# A minibinder against the nitrite reductase subunit NirD

A threonine on a strand of NirD, the small subunit of a Nocardioides nitrite reductase, offers a binder both backbone and side-chain hydrogen bonds. This study follows changes to an 88-residue minibinder modelled against that site. All structures and shifts in binding are computed, and none has been confirmed by measurement.

Target sequence: MTPAVPPPPPPSSAAHRTPEEWQPVCRVAELEVERGATALVHGQAIAIFRTHDDQVYALGNHDPFAKASVLARGIVGTRGDTPFVASPMHKHAFDLRSGRCLDDRNVSVPSYDVRVVEGVVLVGQRKSDAA

Starting binder: GIKKRVKELLEEKFDENGIDNDVRIEGDDDDDDDDVEWFLLYIKLKKNGKRVKHYFMPHLKDYPGNLEEKAEQIAEEIFSYLRRKFGV

Predicted structure:
Amino acid sequence: MTPAVPPPPPPSSAAHRTPEEWQPVCRVAELEVERGATALVHGQAIAIFRTHDDQVYALGNHDPFAKASVLARGIVGTRGDTPFVASPMHKHAFDLRSGRCLDDRNVSVPSYDVRVVEGVVLVGQRKSDAA
Amino acid sequence: GIKKRVKELLEEKFDENGIDNDVRIEGDDDDDDDDVEWFLLYIKLKKNGKRVKHYFMPHLKDYPGNLEEKAEQIAEEIFSYLRRKFGV
């Protein structure tokens, strides 16, 4: 195989993309383990998390309880076997895989498909159903 | 209360296994421990040059039994998770 494809360009704020397009957002190495980072993807503010087991997750950055785009600054942890991010006030945890609030089944944040290709984090479409 | 008991059990498990540890629980001085529905633990470990920092958020309803039995299950689950996932 040829050498790895060059790093993808940063997200464009002017781009209108179809839901199924994969948008490169960063390299995995740029993500701090157990910390969130923000990106603009498909016109949406997205919080991107890298967990201790090197899994990468993408959720909407808007915390419906705080009514602010602060989820990327949350606390990443585990409940049972469920990876979560909790808002900075330690009150509401969201399942990193699905965006569902662990403490209130009527509340969720958007969650997005993620792939890592040759060290590059790609964010795809919003997950539309629970498998 | 249950928060302090879980902290004690975890510290005991780590000490018995030669794991340097710092177990912190949000609000562990709270007088209302008997009404606790969930709590947040922050665990820092060091062994053989490996460092771990991780949060856990157990919910008491997920564990059967009285408070002592819940504390034992929470501590064992967290200890086992750290052993399996972080290799300590």

The threonine is the target's Thr78. The binder's third strand and the following loop run alongside it, with Tyr55 and Met57 making backbone hydrogen bonds to it. The binder's third helix sets Tyr81, Lys85 and Phe86 against the target's His52, while its Arg84 forms a salt bridge with the target's Asp81.

## His59Asn

According to the structural model, His59Asn increases binding to the target. The binder's loop histidine hydrogen-bonds to the target's Arg79 and Asp103. Asparagine keeps the Asp103 bond and still rests against Arg79, whose hydrogen bond now goes to the backbone of binder Met57. A salt bridge from binder Asp62 to Arg79 is lost. The compact amide may let the loop settle more favorably, and this mutant becomes the running best.

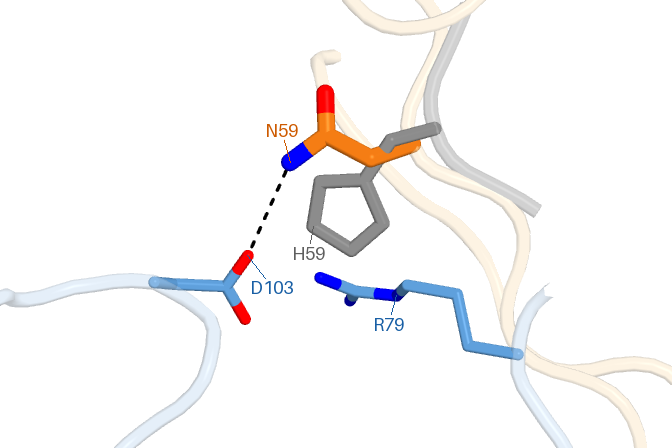
His59Asn beside target Arg79 and Asp103, with the old side chain gray, the new one orange and target residues blue. Dashes in these pictures mark polar contacts in a single prediction; a bond that most other predictions lack is treated as absent in the text.

## Tyr81Leu

Predicted binding after Tyr81Leu deteriorates sharply. The binder's tyrosine lies against the target's His52 and Thr78 and hydrogen-bonds to both. Leucine, shorter and without a hydroxyl, only grazes the target's Gly80, so hydrophobicity alone seems insufficient here.

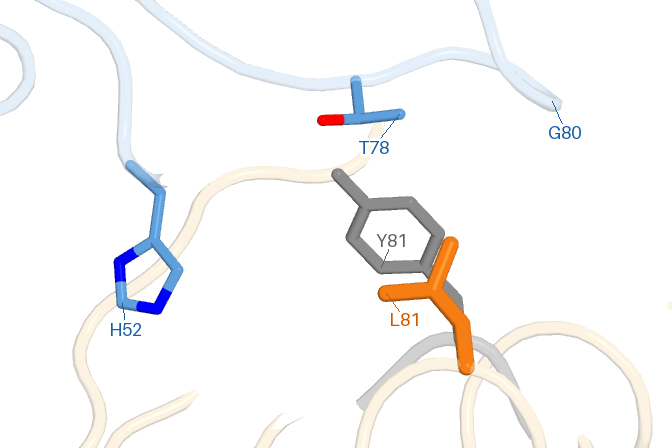
Tyr81Leu with target His52, Thr78 and Gly80.

## Phe86Leu

Once Phe86Leu is introduced, the modelled interaction weakens greatly. The binder's phenylalanine rests on the target's His52, and with leucine the binder cannot be placed reliably. A flat ring probably suits the imidazole better than a branched chain does.

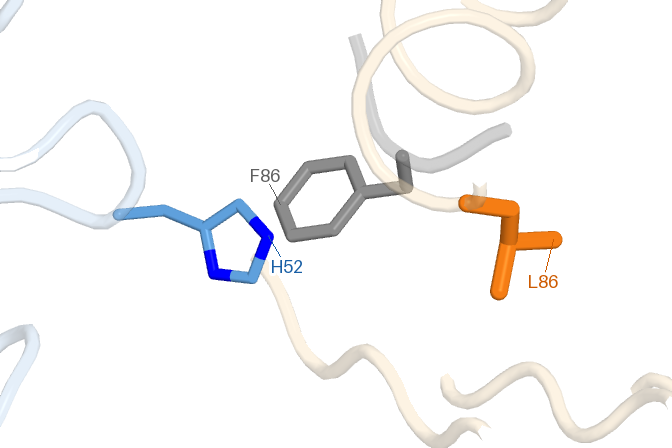
Phe86Leu beside target His52.

## Phe56Asp

The model indicates that Phe56Asp greatly decreases binding. This binder strand residue covers the target's Thr78, and the mutant has no dependable binding geometry. A carboxylate is costly to shield from water and is probably a poor replacement for the nonpolar ring.

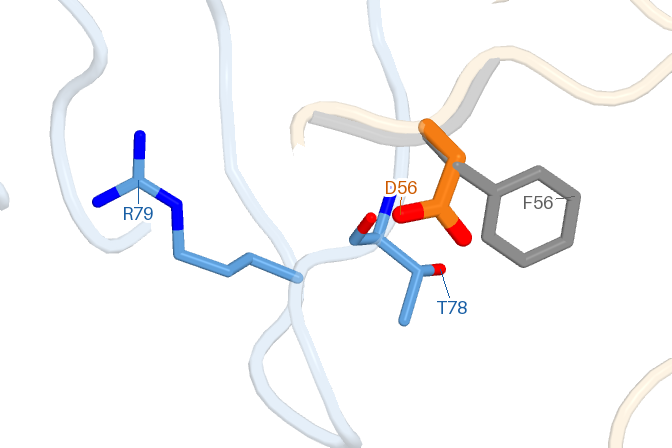
Phe56Asp overlaid on the earlier pose, with target Thr78 and Arg79.

## Asn59Glu and Tyr81His

Computed binding after Asn59Glu and Tyr81His falls steeply. The binder's position becomes uncertain, so the new contacts cannot be read. Glutamate could repel the target's Asp103, and histidine may not reproduce the tyrosine's bonds to His52 and Thr78, but this mutant cannot separate the effects.

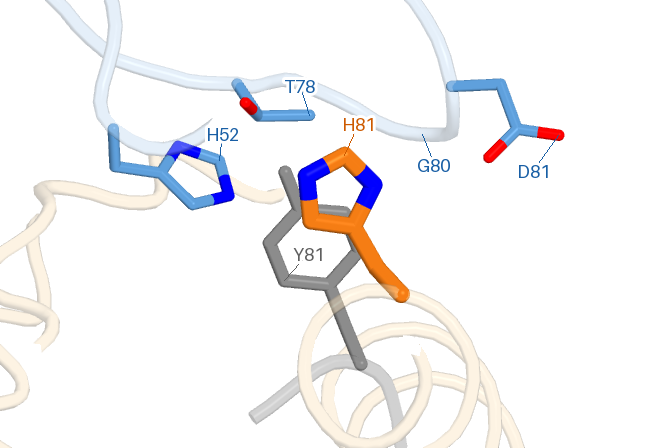
Tyr81His with target His52, Thr78, Gly80 and Asp81.

## Phe86Thr

With Phe86Thr in place, the predicted interaction becomes much weaker, and no trustworthy complex emerges. Threonine is small and sits poorly in helices. Like leucine, it lacks the aromatic face that the target's His52 appears to favor.

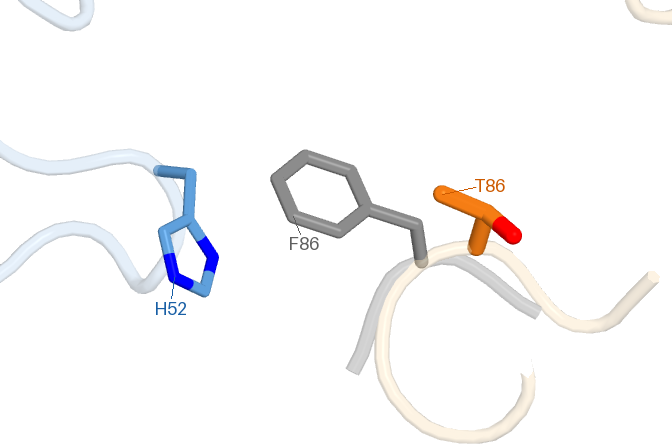
Phe86Thr overlaid on the earlier pose, beside target His52.

## Met57Trp and Phe86Asn

According to the model, Met57Trp with Phe86Asn strongly decreases binding, leaving the binder's placement unresolved. Its flexible methionine fits against the target's Phe84 and Ala93, where a rigid indole may be too bulky. Asparagine also removes the ring beside His52, which could account for the loss by itself.

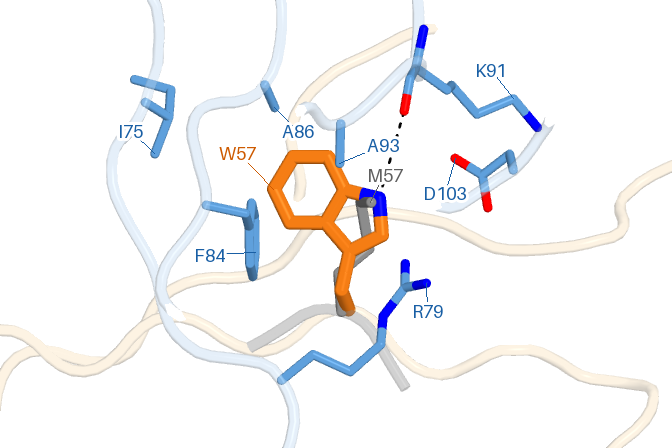
Met57Trp among target residues including Arg79, Phe84 and Ala93.

## Pro58Glu and Lys85Tyr

Modelled binding after Pro58Glu and Lys85Tyr deteriorates markedly. The binder's proline brushes the target's Arg79, whereas glutamate finds no lasting partner. Tyrosine touches His52 as lysine does. Binder His54 gains contact with the target's Glu34, but the bond from the Met57 backbone to Arg79 disappears. A looser loop is one possible cause, although neither change is tested alone.

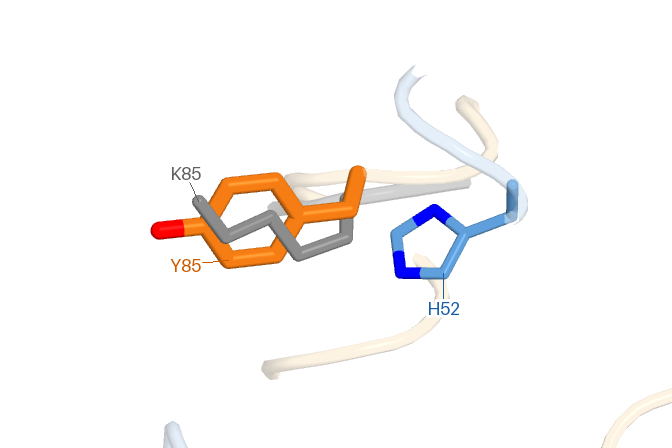
Lys85Tyr beside target His52.

## Phe56Tyr

Once Phe56Tyr is introduced, the computed interaction weakens drastically, and the binder has no reliable pose. Only a hydroxyl has been added to the ring covering the target's Thr78. Together with the aspartate mutant, this suggests a snug position that tolerates polar groups poorly.

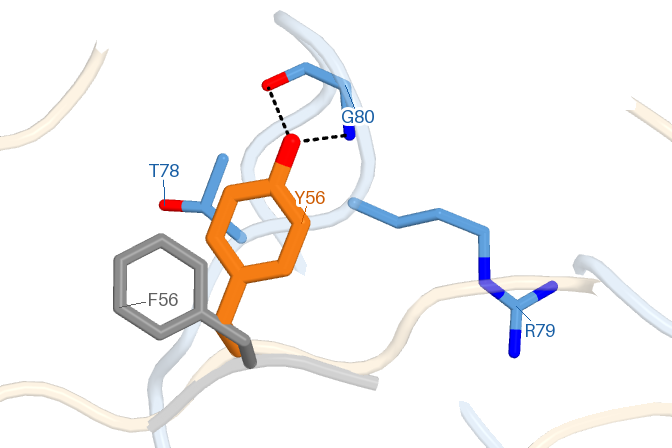
Phe56Tyr with target Thr78, Arg79 and Gly80.

## Tyr81His

The structural model has Tyr81His greatly decreasing binding even on its own. Histidine still touches the target's Thr78 and finds a hydrogen bond to Asp81, but it gives up His52 and the bond to Thr78. Binder Asn59 also stops resting against Arg79. As with leucine, the likely deficit is the reach of tyrosine's hydroxyl.

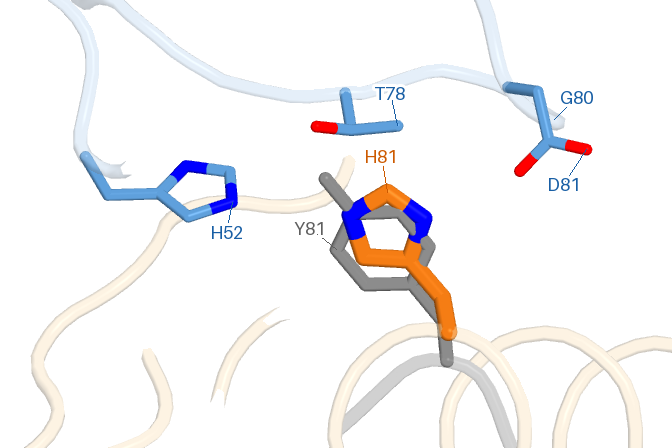
Tyr81His with target His52, Thr78, Gly80 and Asp81.

## Glu77Leu

Predicted binding after Glu77Leu deteriorates severely, and the complex becomes ill defined. This glutamate in the binder's third helix only skims the target's Gly80, so its contacts do not explain the result.

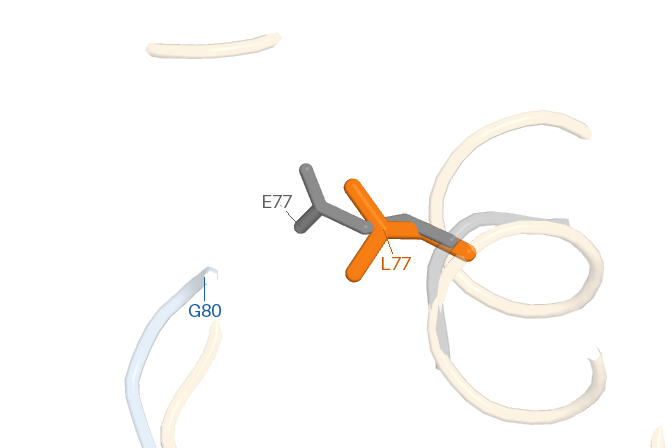
Glu77Leu near target Gly80.

## Asn59Tyr

Once Asn59Tyr is introduced, the modelled interaction weakens substantially. Tyrosine touches the target's Arg79 and Asp103 and keeps the Asp103 hydrogen bond. Binder Leu40 reaches the target's Ile75 and the Asp62 salt bridge returns, but binder Lys61 comes near the like-charged Arg79. Met57 loses both its backbone bond to Arg79 and its contact with Ala93. Since histidine also lacks that backbone bond, rings at position 59 may disturb the loop's fit.

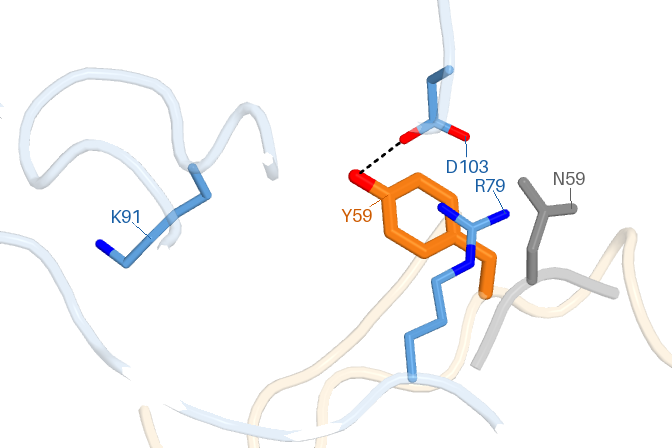
Asn59Tyr with target Arg79, Lys91 and Asp103.

## Pro58Met and Asn59Arg

By the model's estimate, Pro58Met with Asn59Arg greatly decreases binding, and no credible arrangement remains. Removing proline may loosen the binder's loop, while arginine brings a long, positive side chain near the target's Arg79. Either could be responsible.

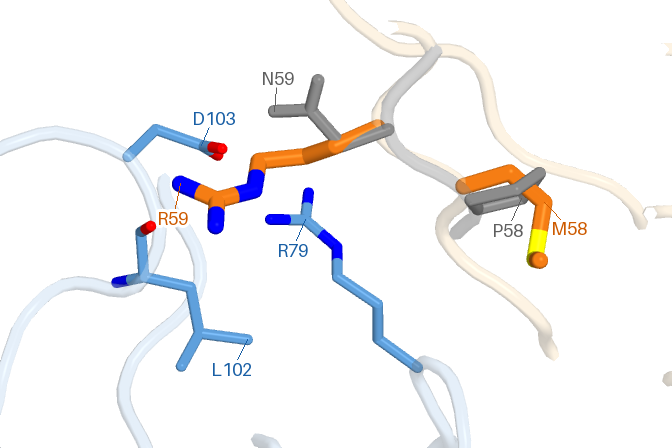
Pro58Met and Asn59Arg overlaid on the earlier pose, with target Arg79, Leu102 and Asp103.

## Lys53Arg and Tyr55Trp

Computed binding after Lys53Arg and Tyr55Trp deteriorates. The binder's lysine sits near the target's like-charged Arg35, and arginine instead lightly touches Glu34. Tryptophan preserves the contact with Ile75 and the backbone bond to Thr78. Binder Asn59 loses its contact with Arg79, but these small differences do not clearly explain the decline or assign it to either change.

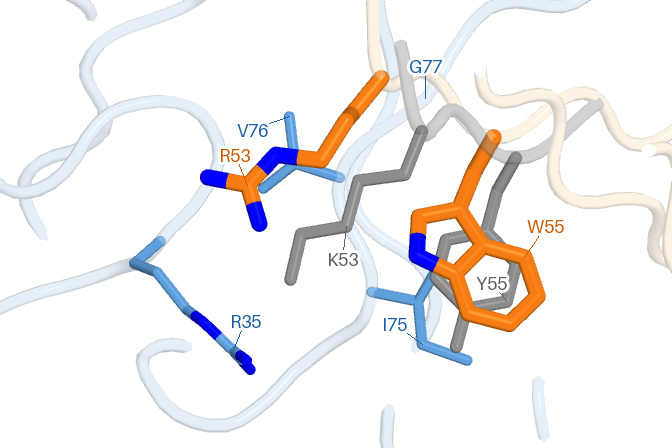
Lys53Arg and Tyr55Trp with target Arg35, Ile75, Val76 and Gly77.

## Lys85Glu

With Lys85Glu introduced, the predicted interaction weakens profoundly, and the binder's location is in doubt. Lysine lies against the target's His52. Glutamate shortens the nonpolar stem and reverses the charge, either of which might spoil that contact.

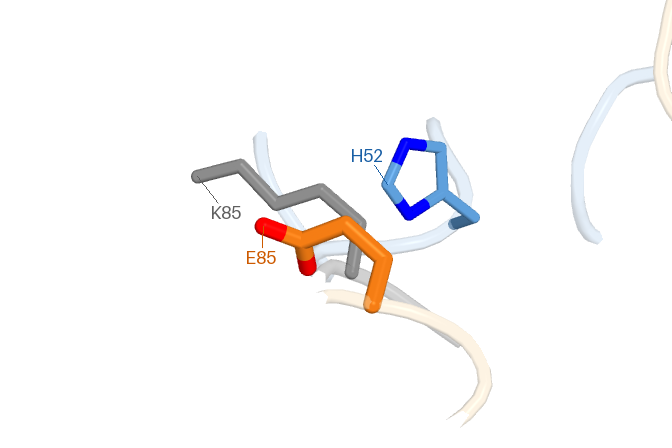
Lys85Glu overlaid on the earlier pose, beside target His52.

## His54Leu and Phe86Gln

According to the structural model, His54Leu with Phe86Gln sharply decreases binding and yields no dependable complex. Leucine cannot make the binder histidine's hydrogen bonds to the target's Glu34 and Thr78. However, every replacement of Phe86 accompanies a large loss, so the contribution of His54 remains unresolved.

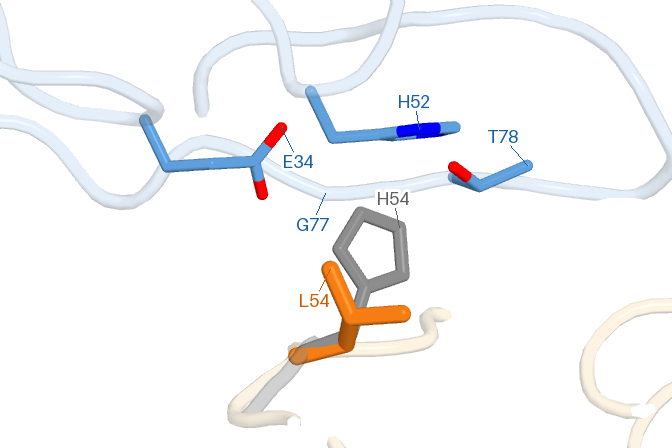
His54Leu overlaid on the earlier pose, with target Glu34, His52, Gly77 and Thr78.

## Asp33Tyr

Modelled binding after Asp33Tyr improves. Neither side chain, in the binder's second helix, makes persistent contact with the target, so contacts offer no explanation. Removing a charge from this very acidic stretch may ease repulsion within the binder. The mutant becomes the running best.

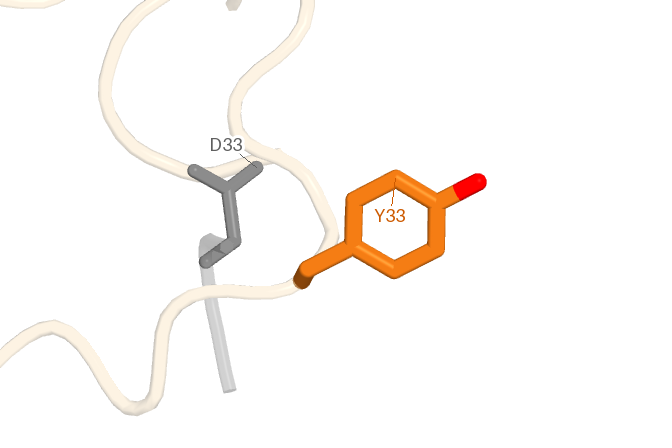
Asp33Tyr with the old binder overlaid on the new pose and no target residue close enough to draw.

## Asp35Met and Glu37Gly

Once Asp35Met and Glu37Gly are introduced, the computed interaction strengthens. These binder positions, in the second helix and the following loop, have no stable target contact before or after. Further relief of crowded negative charge is plausible, though neither change can be credited separately. Both are carried forward.

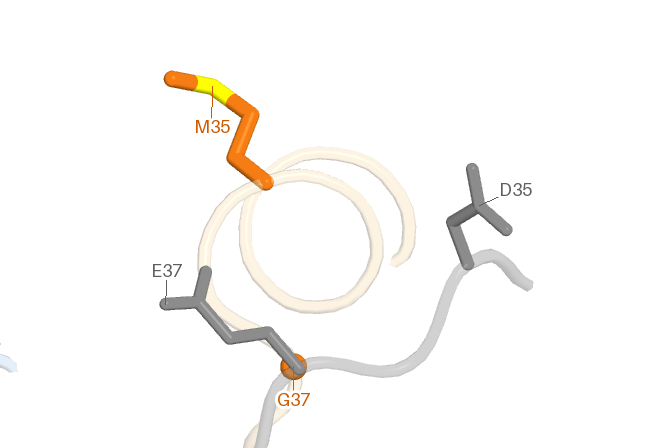
Asp35Met and Glu37Gly, with no target residue close enough to draw.

## Trp38Thr and Tyr42Leu

The model indicates that Trp38Thr with Tyr42Leu leaves binding essentially unaffected. The binder's tryptophan leans on the target's Lys91, whereas threonine only brushes Arg79 and Asp103. Position 42, in the second strand, has no lasting target contact either way. The Lys91 contact seems dispensable in this pairing, and the running best is unchanged.

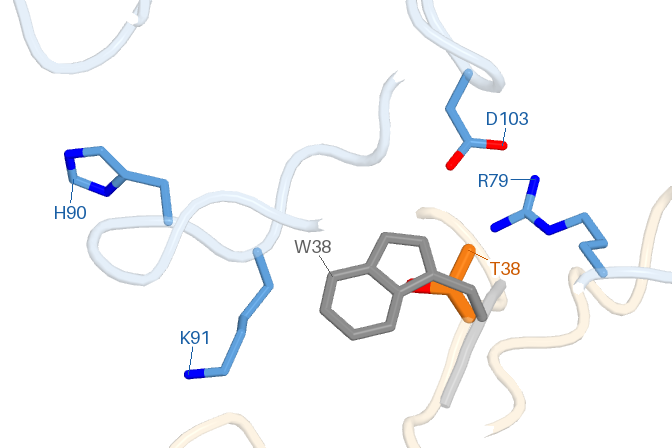
Trp38Thr with target Arg79, His90, Lys91 and Asp103.

## The resulting design

The best design overall carries Asp33Tyr, Asp35Met, Glu37Gly and His59Asn. Its interface is modelled with confidence, and it is predicted to bind much better than the starting binder.

Final binder: GIKKRVKELLEEKFDENGIDNDVRIEGDDDDDYDMVGWFLLYIKLKKNGKRVKHYFMPNLKDYPGNLEEKAEQIAEEIFSYLRRKFGV

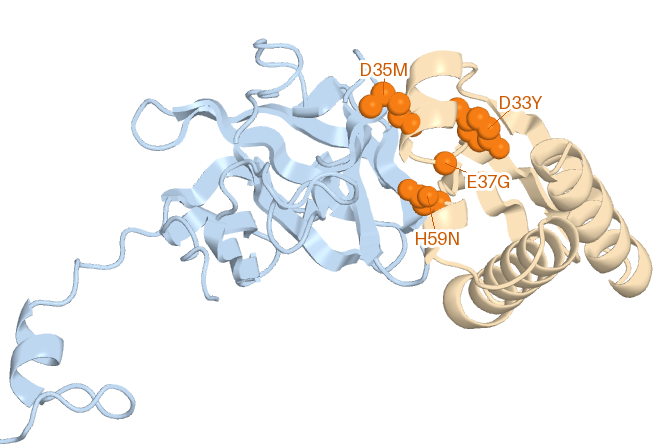
The final complex, with the target pale blue, the binder pale orange and side chains that differ from the start as orange spheres.

## What NirD wants from a binder

The predictions favor backbone pairing with the target's Thr78 through binder positions 55 and 57, with a plain phenyl ring at 56 covering the threonine. Around the target's His52, they favor tyrosine at 81 to bridge to Thr78, phenylalanine at 86 and lysine at 85. Beside Arg79 and Asp103, they favor a small, neutral hydrogen-bonding residue at 59.

The best design also keeps His54 bonded to the target's Glu34, Met57 against Phe84 and Arg84 paired with Asp81, although none is tested alone. Away from the interface, fewer acidic residues at binder positions 33 to 37 appear helpful.

The predictions disfavor polar groups at 56, shorter side chains at 81, loss of the ring at 86, glutamate at 85 and a bulky ring at 59. They also argue for keeping Glu77, despite its slight contact with the target.